Mutating an antibody Fv against a HicA family toxin

The target was a HicA family toxin from a type II toxin-antitoxin system of a Patescibacteria bacterium.

Target sequence: MPMLKAKDIIRVLKVFGFFEVRTKGSHIFFKHSDGRVTLVPRQGGEDIGRGLLRQILREIKITSEEFSKLL

The binder was an antibody Fv, made of a heavy and a light variable domain.

Starting design: VH: EVQLVQSGAEVKKPGESLKISCKGSGYNILLYPMGWVRQMPGKGLEWMGVIFPVNSETRYSPSFQGQVTISADKSISTAYLQWSSLKASDTAMYYCARTDPDPETEPSTDYMDVWGKGTTVTVSS VL: QSVLTQPPSASGTPGQRVTISCSGSSSNIGVSGVYWYQQLPGTAPKLFIYRNNERPSGVPDRFSGSKSGTSASLAISGLRSEDEADYYCAAEDRSTGNTVFGTGTKVTVL

Co-folded model of the target and the binder:
């Protein structure tokens, strides 16, 4: 199974209504209108490890199952 | 052959309700937000709002918040725009447009790559 | 600013270059990619420029876009009669995630 890329997470964030507010160093700050926030690496081709993925999914309150259906 | 097929023209009176539709085909609607755009006669384009069909969440332009309801039925790949009580000022062309959530494009809602042909709504006594 | 400002009209003769400006703010054009839509009379808008200067397949390369600061521009080189249309810029407001359209420019071919 190929490693997930930052761009894969960014696309799913947009599908769920998150929008980019600004870059913060090497990361993009995403926000949802209901106040949820997360940070994703700015480089779209960057590999995303399981720990970072779990943290992002926790912050955006999307299950691994929901996320995987959108890949 | 991605297509957005909008419901037919409507002629209504003030105070009547209305629900118009936009059916997507040739793609998975869960993966693409759907925007609604108003164009009053002789006027420019106005972004009304967007629905995220994955969970039916909506976001409205402030000018349209509370004035219309955007919804979707993902089982039939269809988005809706709805008024509970039409006004003469609702006379306009209404477009639906698919938003591409491409991660290489920074914006989330203005990359509208496929448009419906529009639904004309006329509200007059 | 809830709308991007465009000149109401622009005109040229066949073969000329026409430019259309689009003025926004630091919360939209200043930080977001700019999109351009062509609307031919009686038809739905069609995406002509995305990400400031990219063209979808099928859009002639005589259409080009640029962005500087909080302003953007659409240029039409080698103007043709079929280019007579309304043109709208758009950008995302990063404080809300909402799309903001320009006021529109009617291009007339003389």
């Amino acid at each position: 199974m190929p490693m997930l890329k930052a761009k894969d997470i960014i696309r799913v964030l947009k599908v769920f209504g998150f929008f980019e507010v600004r870059t913060k160093g090497s990361h993009i700050f995403f926000k949802h209108s209901d106040g949820r926030v997360t940070l994703v690496p700015r480089q779209g081709g960057e590999d995303i490890g399981r720990g970072l993925l779990r943290q992002i999914l926790r912050e955006i309150k999307i299950t691994s199952e929901e996320f995987s259906k959108l890949l | 052959e991605v297509q957005l097929v909008q419901s037919g023209a409507e002629v209504k009176k003030p105070g009547e309700s209305l629900k118009i539709s936009c059916k997507g085909s040739g793609y998975n609607i869960l993966l693409y937000p759907m925007g609604w755009v108003r164009q009053m006669p002789g006027k420019g384009l106005e972004w009304m709002g967007v629905i995220f069909p994955v969970n039916s969440e909506t976001r409205y332009s402030p000018s349209f918040q509370g004035q219309v309801t955007i919804s979707a039925d993902k089982s039939i790949s269809t988005a809706y725009l709805q008024w509970s009580s039409l006004k003469a000022s609702d006379t306009a062309m209404y477009y639906c447009a698919r938003t591409d959530p491409d991660p290489e494009t920074e914006p989330s809602t203005d990359y509208m790559d496929v448009w419906g042909k529009g639904t004309t709504v006329t509200v007059s006594s | 600013q809830s709308v991007l400002t465009q000149p109401p009209s622009a005109s040229g003769t066949p073969g000329q270059r026409v430019t259309i400006s689009c003025s926004g703010s630091s919360s939209n054009i200043g930080v977001s990619g700019v999109y351009w839509y062509q609307q031919l009379p009686g038809t739905a808008p069609k995406l002509f420029i995305y990400r400031n200067n990219e063209r979808p397949s099928g859009v002639p390369d005589r259409f080009s876009g640029s962005k500087s600061g909080t302003s953007a521009s659409l240029a039409i080189s080698g103007l043709r009669s079929e280019d007579e249309a309304d043109y709208y810029c758009a950008a995302e407001d990063r404080s809300t995630g909402n799309t903001v359209f320009g006021t529109g420019t009617k291009v007339t071919v003389l």

The site included a target helix bearing K7, I10, R11, K14, V15 and F16, followed by G17 and a strand with F19, E20 and V21. H32, R36 and L70 of the target lay nearby. Below, binder residues are marked heavy or light, and unmarked residues belong to the target. Numbering is sequential along each chain.

Every binding outcome here came from a prediction about the interface, and the structures too were computed rather than measured. Each trial was made from, and compared with, the best design so far, called the reference.

Trial 1 introduced heavy P101Y, light E92G and light R94K into the starting design. Heavy P101, in CDR-H3, lay against R11, K14 and V15. In CDR-L3, light E92 grazed F19 and E20, while light R94 rested on V21 and formed a salt bridge with E20. Predicted affinity was about the same, and the reference stayed. The tyrosine covered I10, R11 and K14, and the lysine sat near the like-charged R22. New salt bridges from heavy D100 to R11 and heavy E106 to R42 may have offset the one lost at E20.

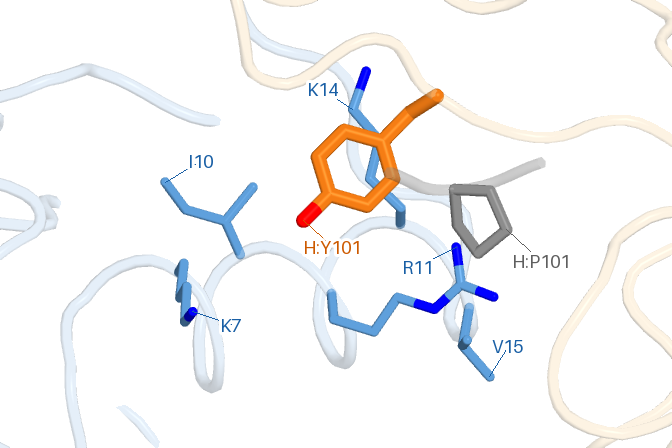
Heavy P101Y is shown with target K7, I10, R11, K14 and V15, with the old side chain gray, the new one orange and target residues blue. Only one of the repeated predictions is pictured each time, with dashes for its possible hydrogen bonds; the text follows the consensus of the predictions, so the two can differ.

Trial 2 combined heavy N28R, L31S and N55R with light I29V. Heavy L31, in CDR-H1, leaned on L70, and heavy N55, in CDR-H2, brushed F16; the other two had no lasting contact. The variant was predicted to bind more tightly and became the reference. Heavy R55 lay against F16, hydrogen-bonded to the K61 backbone and formed a salt bridge with E66, despite the nearby positive R36. Heavy R28 reached the K69 backbone. The reach of the long arginines plausibly helped, though no mutation was tested alone.

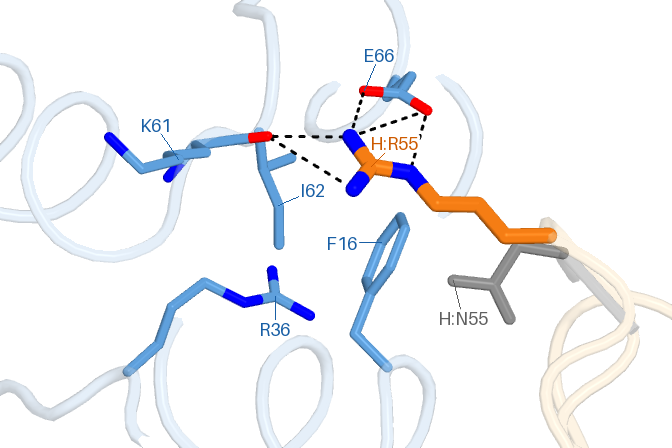
Heavy N55R is shown with target F16, R36, K61, I62 and E66.

Trial 3 made heavy F52T and P101A with light E92Q and G97D. Heavy F52 sat on F16 and G17, heavy P101 lay along the helix, and both light residues skimmed F19. By the model, the variant was far less likely to bind. It could not be placed reliably, so its contacts were unknown. Removing two packing rings at once was one possible cause.

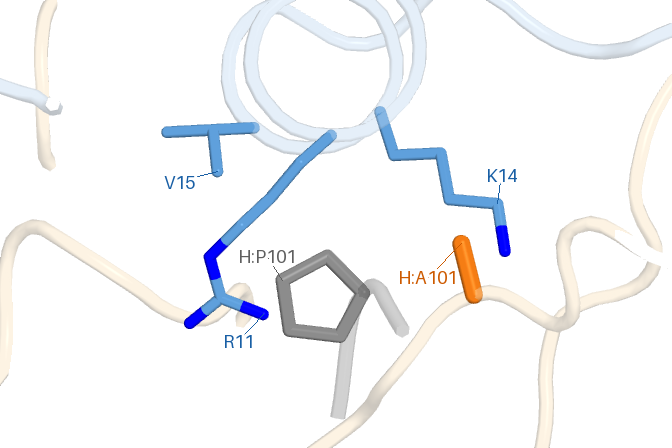
Heavy P101A is overlaid on the reference pose beside target R11, K14 and V15.

Trial 4 tested heavy S31G, P33L and R55P. The serine lightly touched R11, V15 and L70, the proline grazed K14, and the arginine engaged F16, K61 and E66. Predicted affinity fell sharply. Heavy L33 gained contact with V15, but heavy P55 hardly reached F16, heavy F52 left F16, and heavy E57 lost its salt bridge to R36. Proline cannot replace arginine's polar bonds, and exchanging prolines may also have reshaped both loops.

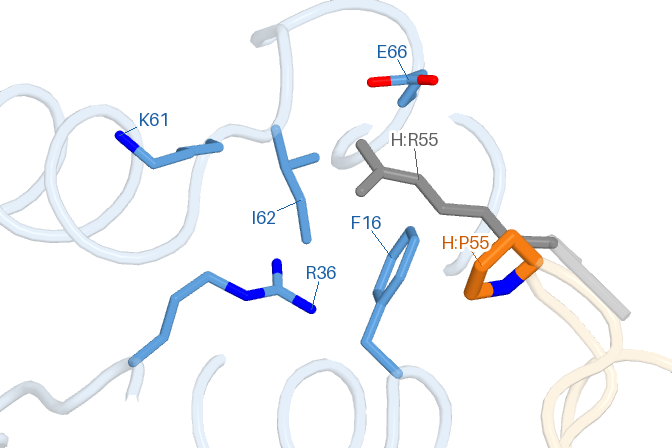
Heavy R55P appears with target F16, R36, K61, I62 and E66.

Trial 5 brought in heavy L30Q, F52I and E57T. The leucine brushed V15 and L70, the phenylalanine covered F16 and G17, and the glutamate bonded to H32 and R36. The variant was predicted to bind much more weakly, and no dependable structure emerged. Shorter, branched side chains probably could not stand in for the ring and the carboxylate, although their separate effects were unresolved.

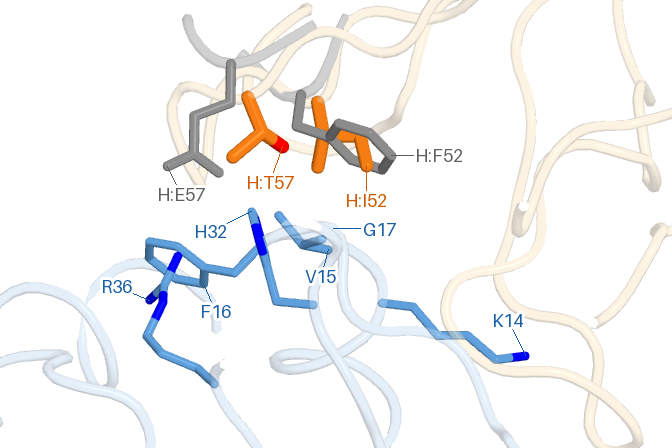
Heavy F52I and E57T are overlaid on the reference pose with target K14, V15, F16, G17, H32 and R36.

Trial 6 comprised heavy L30I, heavy P101T and light G97M. Heavy L30 skimmed V15 and L70, heavy P101 rested on R11, K14 and V15, and light G97 just reached F19. The modelled interface deteriorated greatly. The isoleucine met L70, the threonine made a backbone hydrogen bond to R11, and the methionine lay on F19. However, heavy D102 and E106 lost their backbone bonds to K14, suggesting that the new contacts came at the expense of CDR-H3's fit.

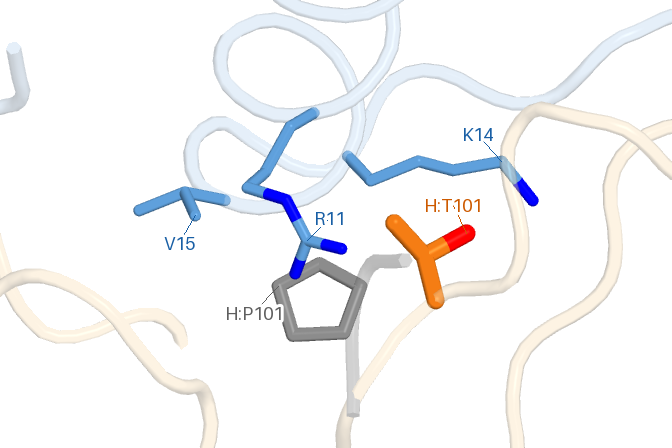
Heavy P101T is drawn with target R11, K14 and V15.

Trial 7 joined heavy Y32H, F52G and R59A to light T96A. Heavy F52 covered F16 and G17, and heavy R59 hydrogen-bonded to the G17 backbone. Heavy Y32 and light T96 had glancing contacts with R11 and F19, respectively. Predicted affinity fell steeply, and the model found no convincing placement. Stripping away both side chains around G17 was a plausible cause.

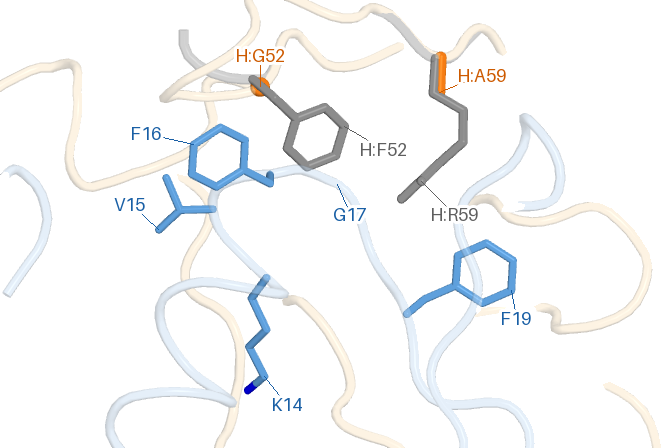
Heavy F52G and R59A are overlaid on the reference pose with target K14, V15, F16, G17 and F19.

Trial 8 made heavy R28N, S31L, R55K and E104D. Heavy R28 bonded to the K69 backbone, heavy S31 grazed R11, V15 and L70, heavy R55 engaged F16, K61 and E66, and heavy E104 had no stable partner. Predicted affinity was essentially unchanged, so the reference was kept. Heavy K55 preserved the F16 packing and E66 salt bridge, and heavy L31 returned to L70. Since two mutations from trial 2 were undone at little cost, a long positive side chain at heavy 55 looked like the more important feature.

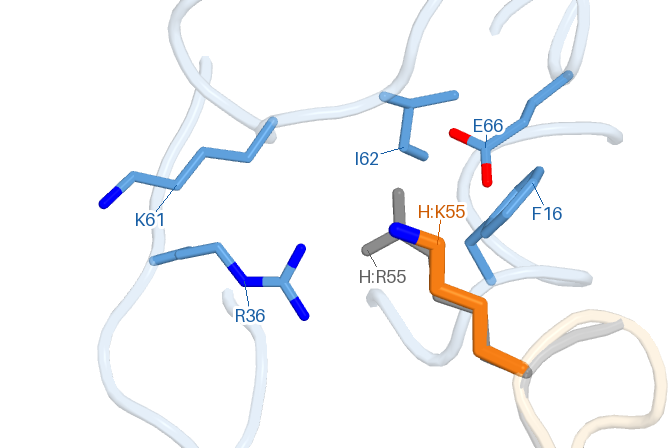
Heavy R55K is shown with target F16, R36, K61, I62 and E66.

Trial 9 tested heavy E57K alone. The glutamate hydrogen-bonded to H32 and paired with R36, while sitting near the negative D34. The variant was much less likely to bind, by the model, and had no reliable pose. Reversing the charge presumably replaced attraction to R36 with repulsion, which any attraction to D34 failed to repay.

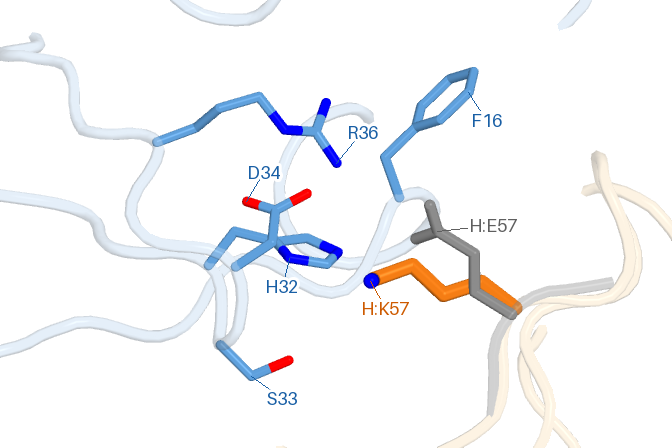
Heavy E57K is overlaid on the reference pose with target F16, H32, S33, D34 and R36.

Trial 10 made heavy T109S, at a CDR-H3 position without persistent target contact. Predicted affinity rose, and this variant became the reference. The serine only brushed K14, but neighbouring heavy D110 gained a salt bridge to that lysine as heavy E106 lost its backbone bond to it. The benefit was probably indirect, with removal of a methyl group letting the loop settle differently.

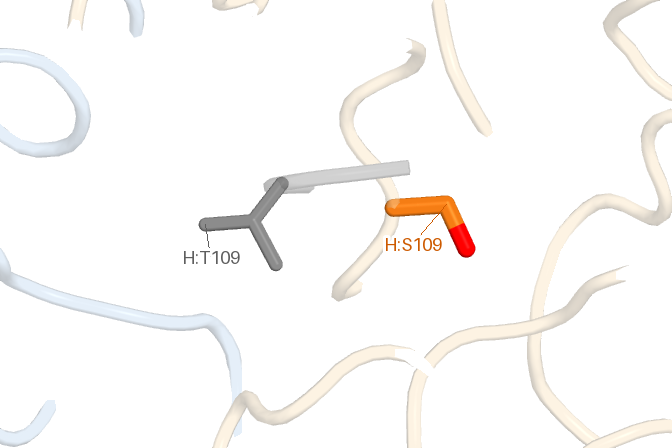
Heavy T109S is shown with the old binder overlaid on the new pose and no target residue near enough to draw.

Trial 11 introduced heavy S108P. The serine lay against E20 and made a backbone hydrogen bond to it. The variant was predicted to bind more weakly and was set aside. The proline moved onto target I10 and I28, and light E92 gained a salt bridge to K14. Proline has no backbone NH to donate, and in this version of the loop the lost E20 bond apparently went uncompensated.

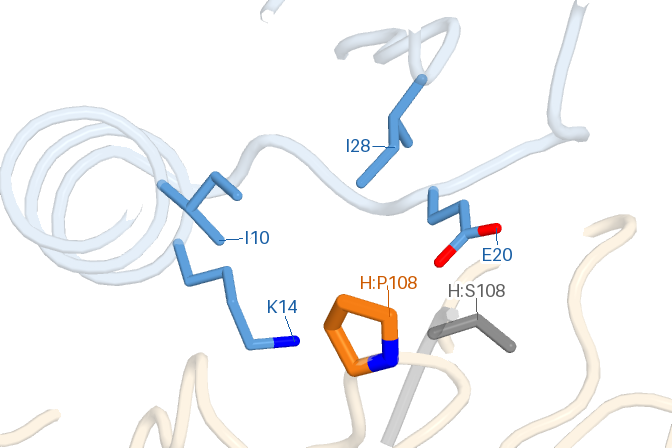
Heavy S108P is shown with target I10, K14, E20 and I28, with the old binder overlaid on the new pose.

Trial 12 combined heavy R28N, R55I and P101V. Heavy R28 bonded to the backbones of K69 and L71, heavy R55 engaged F16, K61 and E66, and heavy P101 covered R11, K14 and V15. The modelled interface deteriorated severely. The isoleucine kept only F16 and the valine only K14. As in trial 4, heavy F52 slipped off F16 and heavy E57 lost R36, hinting that a positive residue at heavy 55 helped seat all of CDR-H2.

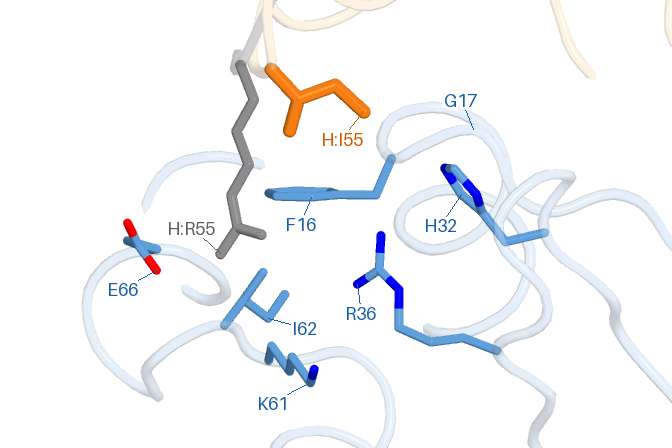
Heavy R55I appears with target F16, G17, H32, R36, K61, I62 and E66.

Trial 13 tested light G97H, where the glycine made faint contact with F19. Predicted affinity fell a long way. The histidine pressed against F19, while light R94 lost its contact with V21. Glycine fits tight spaces and unusual backbone angles, so a bulky replacement may have distorted CDR-L3 even as it added packing.

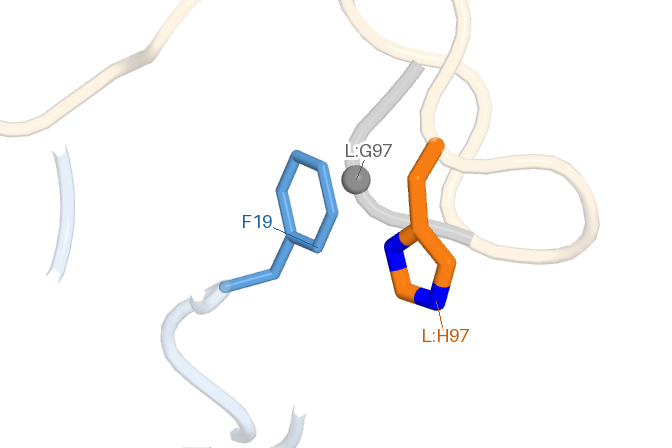
Light G97H is drawn beside target F19.

Trial 14 made light T96A, at another residue that skimmed F19. The variant was less likely to bind, by the model. The alanine skimmed F19 too, and the contacts offered no explanation for the decline.

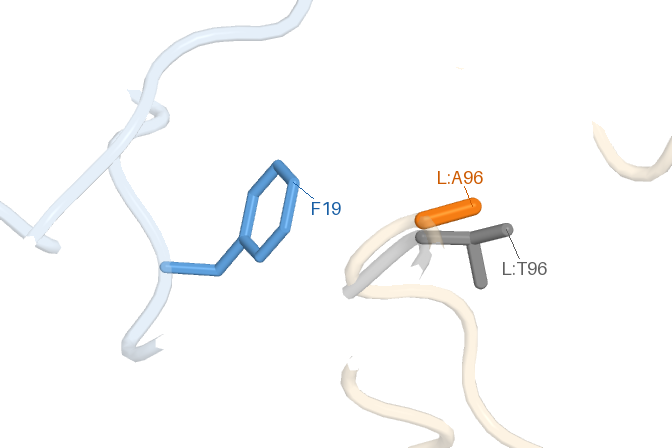
Light T96A is shown beside target F19.

Trial 15 brought together heavy E106D, S108P and D110N. The glutamate had no stable contact, the serine bonded to E20, and the aspartate formed a salt bridge with K14. The modelled interface improved, and all three mutations entered the reference. Heavy D106 paired with R42, heavy P108 rested on E20, and heavy N110 let go of K14. The proline had been unfavourable alone, so its effect either depended on its neighbours or was outweighed by them, perhaps through the R42 salt bridge.

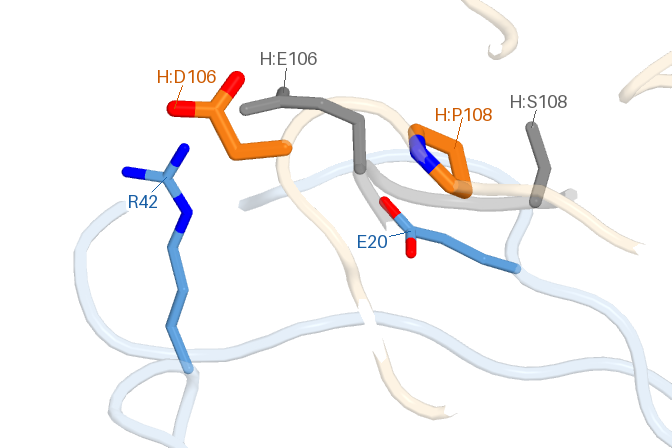
Heavy S108P and E106D are shown with target E20 and R42.

Trial 16 made heavy S31L, E57K and P108S. The serine grazed V15 and L70, the glutamate held H32 and R36, and the proline lay on E20. The variant was predicted to bind far more weakly and could not be positioned with confidence. The charge reversal at heavy 57 was the likeliest cause, having done similar damage alone.

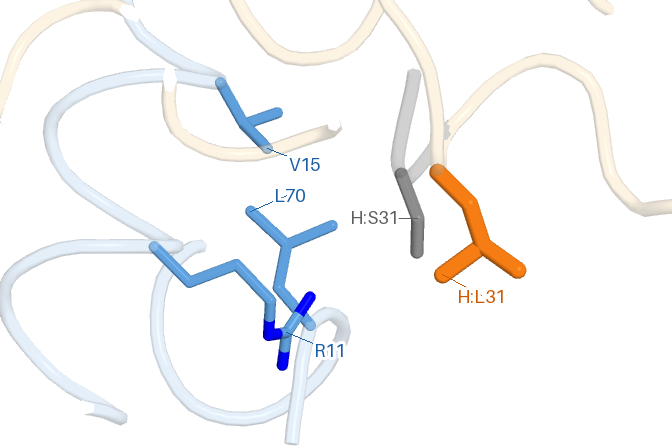
Heavy S31L is overlaid on the reference pose with target R11, V15 and L70.

Trial 17 comprised heavy S31M, V54L, P101D and P108H. Heavy S31 brushed V15 and L70, heavy V54 sat on F16 and L70, heavy P101 on R11 and V15, and heavy P108 on E20. Predicted affinity fell sharply. Every new side chain found contacts, including a salt bridge from heavy D101 to R11. Yet heavy D102 lost its bond to K14, heavy T105 left target I28, and heavy D106 came near the like-charged E20, suggesting that CDR-H3 had been displaced.

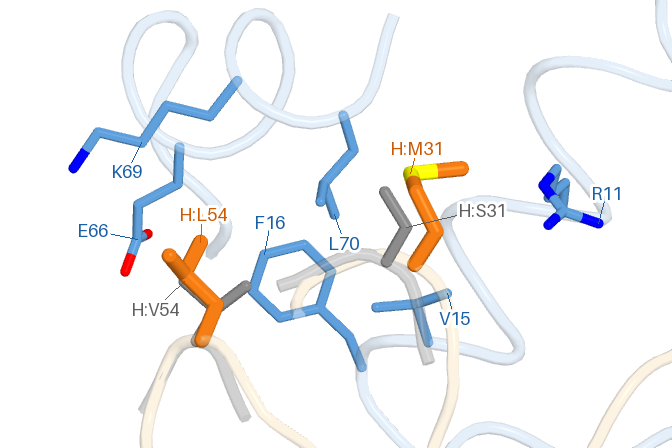
Heavy V54L and S31M appear with target R11, V15, F16, E66, K69 and L70.

Trial 18 tested light G97L, replacing the glycine at the edge of F19. The variant was far less likely to bind, by the model. The leucine lay on F19 and the heavy chain gained contacts with R11, but heavy D102 and S109 lost their backbone bonds to K14. Bulk here again seemed to disturb contacts elsewhere.

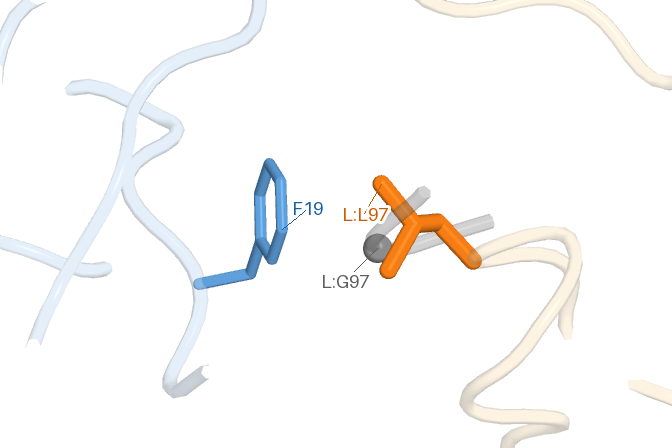
Light G97L is drawn beside target F19.

The best design was the reference from trial 15, carrying heavy N28R, L31S, N55R, E106D, S108P, T109S and D110N, plus light I29V. It was predicted to bind far more tightly than the start, with a confidently modelled interface.

Final design: VH: EVQLVQSGAEVKKPGESLKISCKGSGYRILSYPMGWVRQMPGKGLEWMGVIFPVRSETRYSPSFQGQVTISADKSISTAYLQWSSLKASDTAMYYCARTDPDPETDPPSNYMDVWGKGTTVTVSS VL: QSVLTQPPSASGTPGQRVTISCSGSSSNVGVSGVYWYQQLPGTAPKLFIYRNNERPSGVPDRFSGSKSGTSASLAISGLRSEDEADYYCAAEDRSTGNTVFGTGTKVTVL

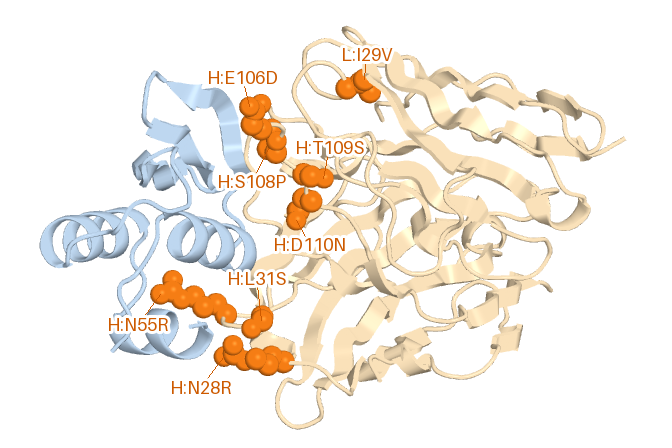
The final complex is shown with the target pale blue, the binder pale orange and side chains that differ from the start as orange spheres.

The predictions favoured a CDR-H2 that combined nonpolar packing around F16 with polar bonds at its rim. That meant an aromatic ring at heavy 52, a compact valine at heavy 54, a long positive side chain at heavy 55 for E66, glutamate at heavy 57 for H32 and R36, and arginine at heavy 59 for the G17 backbone. Of these, only heavy 57 was tested alone.

In CDR-H3, the predictions favoured prolines at heavy 101 and 103 against the helix, although tyrosine at heavy 101 was tolerated in one combination. They also favoured backbone bonds to K14, serine at heavy 109, and heavy D106, P108 and N110 as a set, reaching R42 and E20. On the light chain, they favoured keeping threonine at 96 and glycine at 97, with arginine at 94 supplying a salt bridge to E20. The changes to avoid, by the model, were a positive charge at heavy 57, bulk at light 97, and combinations that shrank heavy 52, removed the charge at heavy 55 or added packing at the expense of the loops' existing fit.